The target is a nuclear transport factor 2 family protein from Streptomyces.

Target sequence: MARIPIPPFRSHGRGRSPCDSPVTVGPLLRPGATAHLNPETLADHAAIKDVTAAYGHYYDSGDFDGLRELFTEDVRYEFVPETPPFPGRVEGRENVMRALVEQWRHNRHTLGAHQRHVTTNIVVLRQRDSTAETRSLLTATLAYEDGRHEVRRTGGYADILRKEDGCWRFARRQLRFAGLLTPGVPLTLE

Starting nanobody, numbered sequentially along the chain: EVQLVESGGGLVQAGGSLRLSCAASGSLFNTWVMGWYRQAPGKQRVVVASIFVDGFTLYSNSVKGRFTISRDNAKNTVYLQMNSLKPEDTAVYYCWLLGYGGRQYWGQGTQVTVSS

The predicted pose of the binder on its target:
């Protein structure tokens, strides 16, 4: 199988020097209630859900410029449980992008496979003017060049988003795997 | 069959250094990623460091700046240089690799003990 070049990461240098993003502290939104939704917050609500869904589209198509723009510079990406090769937390947009692109490259060039992220059941749990918290489900599949298809993983995301210059971005993304531990390989458990 | 052999563990005083090595042998296809886990007494195994075939590295926060992972692809060997060791680094350190097709291989572990 021919290797496909990984798009280069763009170095942005140190633009902002943000402190750790605060944990979103807001009232839990009641699903189905409308008292917290008004014309100004509806646009943000839709954008938050769009960002959450767009991740899979950018990742799966290899549009890493688009994927990069979904993250804050200080993003934390967490894996629960810890899953090799990733420590439980990867910090910083550059490190997160490198980790994600390496997994994409492995699927495409080593396994001969195309991954699909089917992200569903997106719920905005908390929303403030510049921060939000969401939950979603994930079914990830692999389609191999030899014609095989499989469900690779199921799980979900617990995300905190921050609005920066009119754009919502992941400030923290926690990927929670639902499934069995790989036999003979102890994973970090909580 | 792939075999992983760790070496370089031992007893060291706090502030000291150790270098772990892990050689992979057998019928190997290129390894996508190699790394180190550790398991302290009474605790679960946690990732210490990972290194990808192109040299990209990831570290747990507890060891960043003190540990350095490296690999020699020609020898299928991964190294962990551990500096500024602390008593909380005391653990069994396991070499690990993820091979072609996603299959994982583990070493037997090597004890690192850091005395205060």
């Amino acid at each position: 199988m021919a290797r496909i070049p990984i798009p280069p990461f763009r170095s942005h240098g140190r633009g902002r020097s943000p402190c750790d993003s605060p944990v979103t502290v807001g009232p839990l939104l009641r699903p189905g209630a409308t008292a917290h939704l008004n014309p100004e917050t509806l646009a943000d609500h839709a954008a938050i859900k769009d960002v959450t869904a767009a991740y899979g589209h950018y990742y799966d198509s290899g549009d890493f410029d688009g994927l990069r723009e979904l993250f804050t510079e200080d993003v934390r990406y967490e894996f629960v449980p810890e899953t090799p090769p990733f420590p439980g937390r990867v910090e910083g947009r550059e490190n997160v992008m490198r980790a994600l692109v390496e997994q994409w490259r492995h699927n495409r060039h080593t396994l001969g496979a195309h991954q699909r992220h089917v992200t569903t059941n997106i719920v905005v749990l908390r929303q403030r003017d510049s921060t939000a918290e969401t939950r979603s489900l994930l079914t990830a599949t692999l389609a191999y060049e030899d014609g095989r298809h499989e469900v690779r993983r199921t799980g979900g995301y617990a995300d905190i988003l921050r609005k920066e210059d009119g754009c919502w971005r992941f400030a923290r993304r926690q990927l929670r795997f639902a499934g069995l531990l790989t036999p003979g390989v102890p994973l970090t458990l909580e | 069959e792939v075999q992983l052999v760790e070496s370089g563990g031992g007893l060291v005083q706090a502030g000291g250094s150790l270098r772990l090595s892990c050689a992979a042998s057998g019928s190997l296809f290129n390894t996508w990623v190699m790394g180190w886990y550790r398991q302290a007494p009474g605790k679960q195994r946690v990732v210490v460091a990972s290194i990808f075939v192109d040299g990209f590295t990831l570290y747990s926060n507890s060891v960043k700046g003190r540990f350095t992972i490296s690999r020699d692809n020609a020898k299928n060997t991964v190294y962990l240089q551990m500096n500024s060791l602390k008593p909380e680094d005391t653990a069994v350190y396991y070499c690990w690799l993820l091979g072609y097709g996603g299959r994982q291989y583990w070493g037997q572990g090597t004890q690192v003990t850091v005395s205060s």

All structures and outcomes here come from computed models of the complex, not from measurements.

## Trial 1: Position 100

Problem: The binder's Y100, in CDR3, has no steady contact with the target. What does Y100->N do?

Solution: The variant ranks higher and becomes the working design. N100 only grazes target T110, so contacts explain little of the gain.

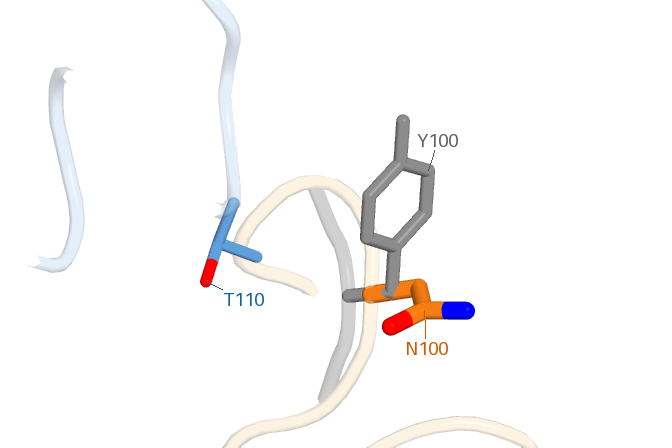
Y100->N near target T110, with the old side chain gray, the new one orange and target residues blue. The close-ups each come from a single predicted structure, whose polar contacts are dashed; only those that persist from model to model count as bonds in the text.

## Trial 2: Positions 54 and 56

Problem: In CDR2, D54 forms a salt bridge with target R98 but lies near the like-charged E102. F56 rests on the target's helical N95, R98 and A99. How do D54->Y and F56->T fare together?

Solution: The pair ranks far lower and is dropped. No reliable binding pose emerges. Losing the salt bridge, the aromatic ring at 56 or both could be responsible.

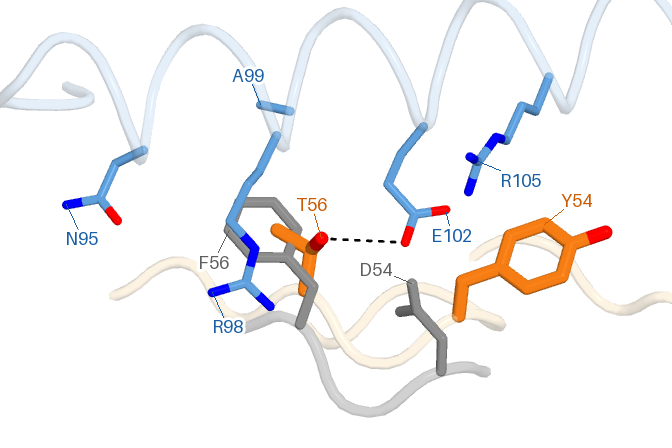
D54->Y and F56->T by target N95, R98, A99 and E102.

## Trial 3: Position 56

Problem: Can F56->L, which stays hydrophobic, stand in for the ring against target N95, R98 and A99?

Solution: A far weaker binder is expected, so F56 stays. The model cannot place the variant with confidence, suggesting that this helix needs a broad, flat ring as well as hydrophobicity.

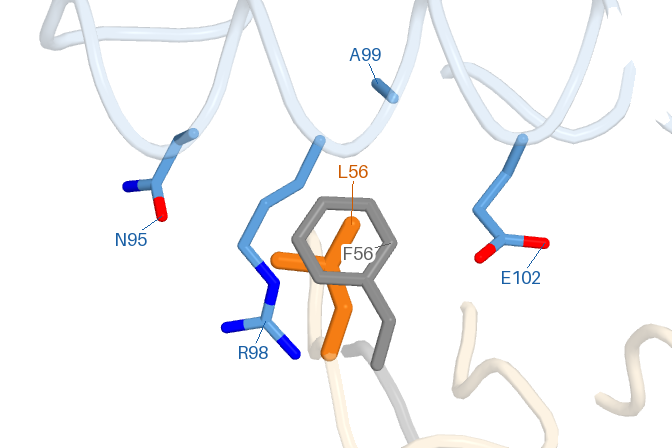
F56->L by target N95, R98, A99 and E102.

## Trial 4: Position 29

Problem: F29, in CDR1, makes no lasting target contact. Does F29->S matter?

Solution: It ranks higher and joins the working design. Serine makes no lasting contact either, so the effect may be indirect, perhaps through the loop's shape.

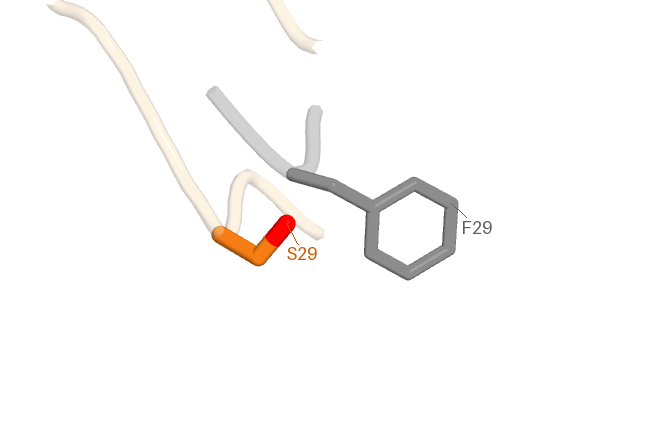
F29->S, with no target residue close enough to draw.

## Trial 5: Position 50

Problem: S50, in CDR2, sits against the target's loop residue P85 and hydrogen-bonds to its backbone. What follows from S50->F?

Solution: The ranking falls sharply, and S50 stays. No dependable pose is found. Phenylalanine cannot make serine's side-chain hydrogen bond and probably crowds the loop.

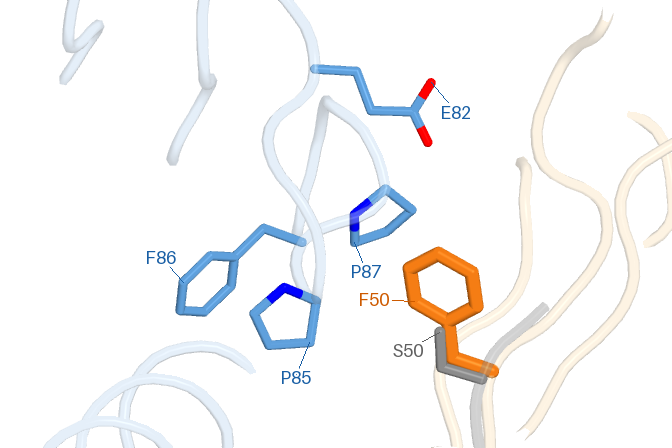
S50->F by target E82, P85, F86 and P87.

## Trial 6: Positions 32, 50, 52 and 54

Problem: W32, in CDR1, lies against target E102 and H106, and F52, in CDR2, against P85, F86 and E102. S50 bonds to P85, and D54 pairs with R98. What comes of W32->F, S50->T, F52->L and D54->L?

Solution: This variant is expected to be a much weaker binder and is set aside. Its pose is uncertain, and with so many contacting residues changed, no single edit can be blamed.

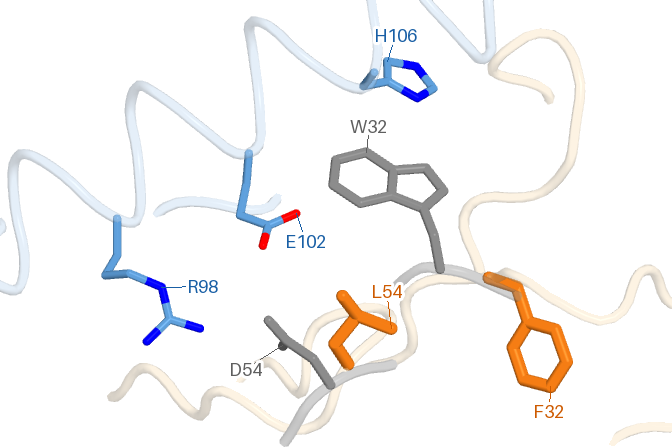
D54->L and W32->F, laid onto the earlier pose, by target R98, E102 and H106.

## Trial 7: Position 56

Problem: In the working design, F56 leans on target R98. How does F56->K compare?

Solution: It ranks far lower, and F56 is retained. Again there is no trustworthy pose. Lysine lacks the ring, as leucine does, and its positive charge may also repel R98.

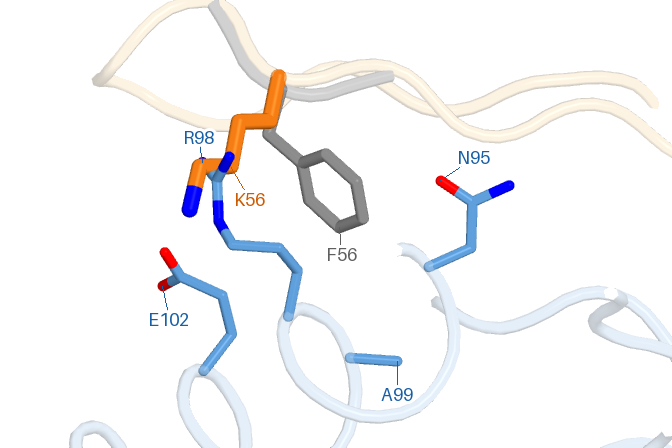
F56->K, laid onto the earlier pose, by target N95, R98, A99 and E102.

## Trial 8: Position 54

Problem: D54 still sits between an opposite charge, target R98, and a like one, E102. What happens with the neutral side chain of D54->T?

Solution: A stronger binder is expected, and the edit is carried forward. T54 hydrogen-bonds to both R98 and E102 and nestles against E102. Escaping the repulsion while keeping polar contacts probably outweighs the lost salt bridge.

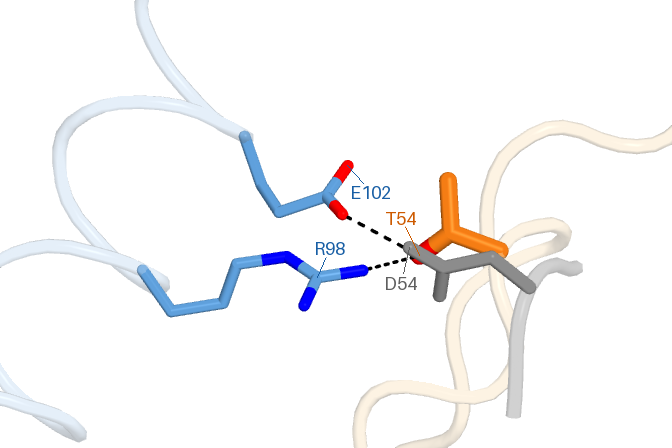
D54->T by target R98 and E102.

## Trial 9: Positions 32 and 54

Problem: W32 touches target H106, and T54 bonds to R98 and E102. Where do W32->F and T54->D leave the design?

Solution: It ranks far lower, so neither edit is kept. No convincing pose remains. This sequence is simply the trial 4 design with W32->F, and that design held its pose with D54. The lost pose therefore points to position 32, where tryptophan's larger ring seems necessary.

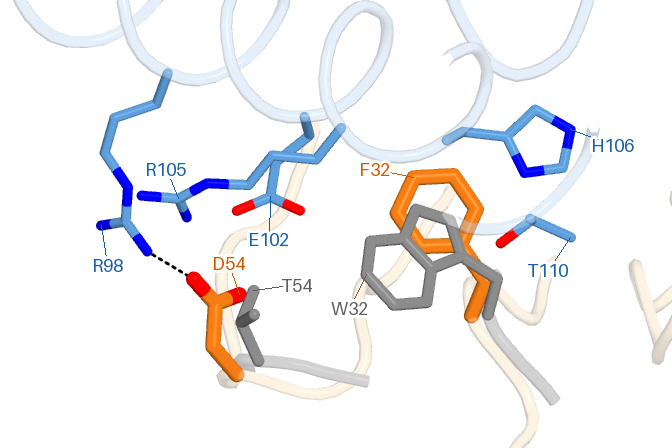
W32->F and T54->D by target R98, E102 and H106.

## Trial 10: Positions 98 and 99

Problem: In CDR3, L98 just brushes target P85, and G99 has no steady contact. What do L98->I and G99->S bring?

Solution: Together they rank higher and enter the working design. I98 fits against target P84 and P85, while S99 skims H106. Binder N100 gains a backbone hydrogen bond to H106 and closer contact with T110. In the framework, V47 gains target T83 as V46 loses E82. CDR3 appears better seated, though the credit cannot be divided.

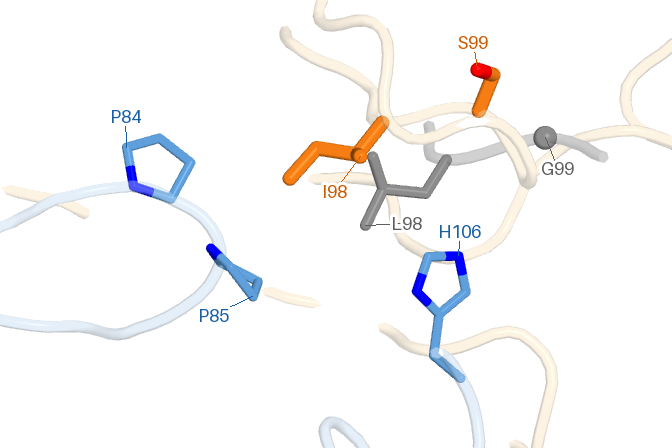
L98->I and G99->S by target P84, P85 and H106.

## Trial 11: Position 31

Problem: T31, in CDR1, does not steadily touch the target. Does T31->V change anything?

Solution: The ranking is about level, and the working design stands. V31 makes no steady contact either. Binder W32 loses target P85 and I98 loses P84, at no evident cost.

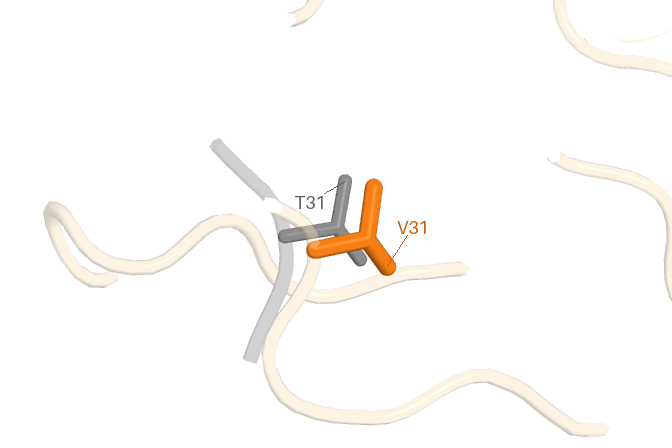
T31->V, with no target residue within drawing range.

## Trial 12: Positions 58, 99, 101 and 102

Problem: L58, in CDR2, lies against target F86, P87 and V90. S99 lightly touches H106, while G101 and G102 graze L111. What is the effect of L58->F, S99->L, G101->N and G102->Y?

Solution: The set ranks far lower and is discarded. Y102 hydrogen-bonds to target Q103 and N107 and meets H106, L111 and R152. However, F58 trades V90 for A99, which binder F56 loses, and L99 has no steady contact. New contacts in CDR3 apparently cannot offset disruption elsewhere.

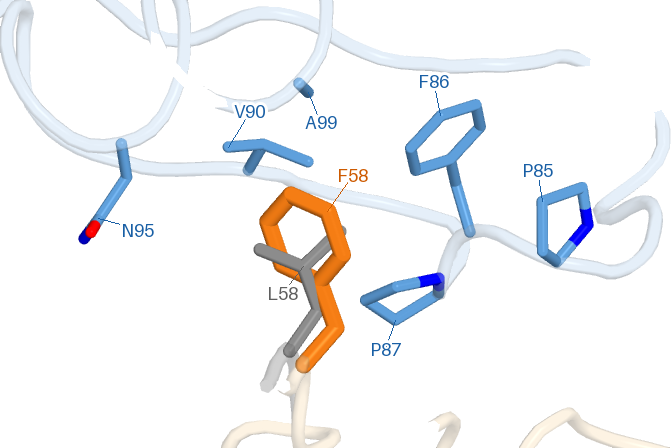
L58->F by target F86, P87, V90 and A99.

## Trial 13: Position 101

Problem: G101 only skims target L111. What does G101->N do alone?

Solution: It ranks about the same and is not adopted. N101 skims L111 too, so this edit is unlikely to explain the previous drop by itself.

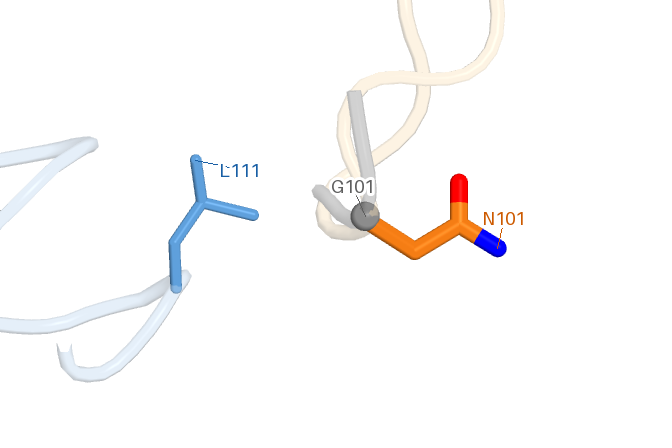
G101->N near target L111, with the old binder laid onto the new pose.

## Trial 14: Positions 30, 31, 53 and 104

Problem: N30 and T31 in CDR1, V53 in CDR2 and Q104 in CDR3 all lack steady target contacts. How do N30->G, T31->V, V53->N and Q104->L fare?

Solution: The variant is expected to be a stronger binder and becomes the working design. Among the edited residues only L104 gains a contact, with target P84, while binder W32 loses P85. Leucine against a nonpolar proline ring is a plausible benefit, but no variant isolates it.

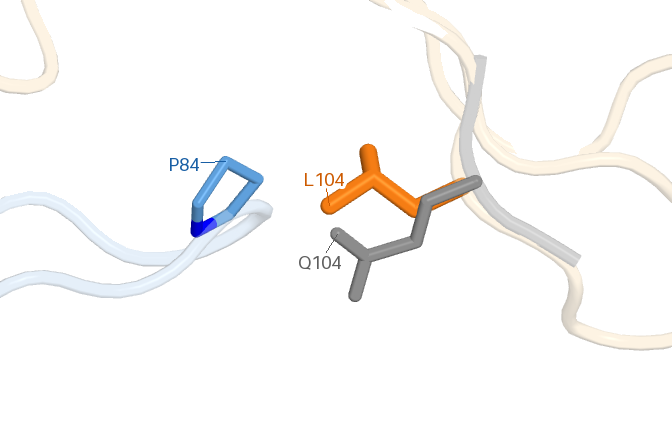
Q104->L by target P84, with the old binder laid onto the new pose.

## Trial 15: Position 100

Problem: N100 rests on target T110 and makes a backbone hydrogen bond to H106. Does the charge of N100->D matter?

Solution: The ranking barely moves, so N100 stays. D100 keeps both contacts, probably because it is similar in size and the hydrogen bond relies on backbone.

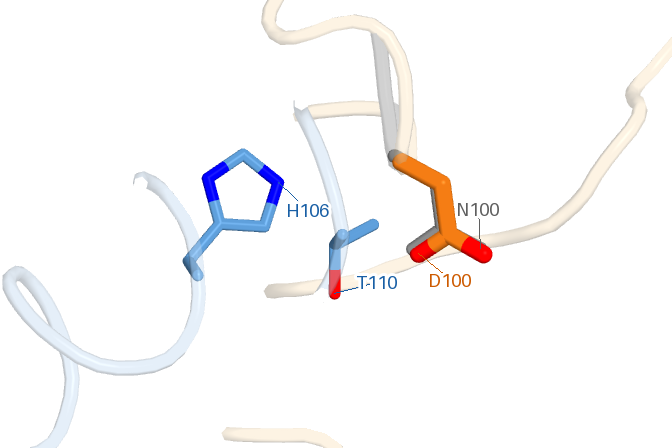
N100->D by target H106 and T110.

## Trial 16: Position 58

Problem: L58 contacts target F86, P87 and V90. What does L58->F do alone?

Solution: A far weaker binder is expected, and leucine is kept. F58 leaves V90 and reaches N95 and A99. Binder F56 loses A99, and T54 loses its bond to R98 and its snug fit against E102. The larger ring seems to push its neighbours off the helix, which may also account for trial 12.

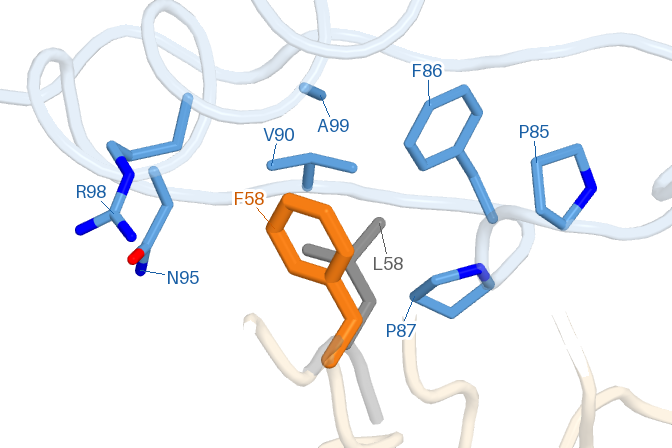
L58->F by target F86, P87, V90, N95 and A99.

## Trial 17: Positions 50, 56, 96 and 98

Problem: S50 bonds to the backbone of target P85, F56 covers R98, A99 and E102, and CDR3's W96 and I98 both meet P84 and P85. What results from S50->V, F56->E, W96->L and I98->M?

Solution: The variant ranks far lower and is not kept. V50 loses the hydrogen bond, E56 touches only the like-charged E102, and L96 loses P85, though M98 retains both prolines. Binder V47 and F52 also lose loop contacts. Several of these losses probably contribute.

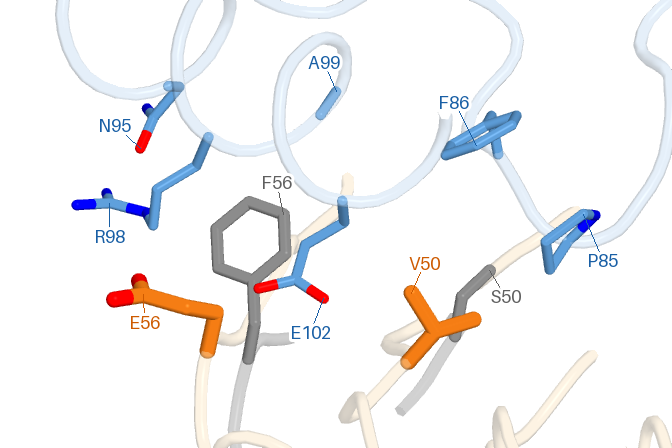
F56->E and S50->V by target P85, F86, R98, A99 and E102.

## What the target wants

The best design comes from trial 14. It carries F29->S, N30->G, T31->V, V53->N, D54->T, L98->I, G99->S, Y100->N and Q104->L, and ranks far higher than the start, with a confidently predicted interface.

Final sequence: EVQLVESGGGLVQAGGSLRLSCAASGSLSGVWVMGWYRQAPGKQRVVVASIFNTGFTLYSNSVKGRFTISRDNAKNTVYLQMNSLKPEDTAVYYCWLISNGGRLYWGQGTQVTVSS

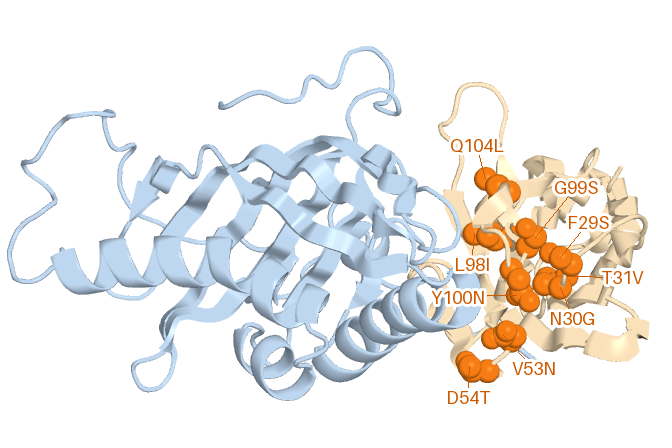
The final complex, with the target pale blue, the binder pale orange and side chains that differ from the start as orange spheres.

Around the target's proline-rich loop, E82 to P87, the predictions favor nonpolar cover, supplied by binder V33, V47, F52, L58, W96, I98, L104 and W106. Hydrogen bonds join binder V47 to E82, S50 to P85 and N61 to the nearby strand's E91. Position 50 appears to need a small side chain that can make that bond, and position 58 suits leucine better than phenylalanine.

Along the target's helix, the predictions favor tryptophan at binder position 32, phenylalanine at 56 and a small, neutral hydrogen-bonding threonine at 54, between R98 and E102. Asparagine and aspartate serve about equally at 100.

They argue against shrinking W32, replacing the ring at 56, adding bulk at 50 or 58, and placing negative charge beside target E102.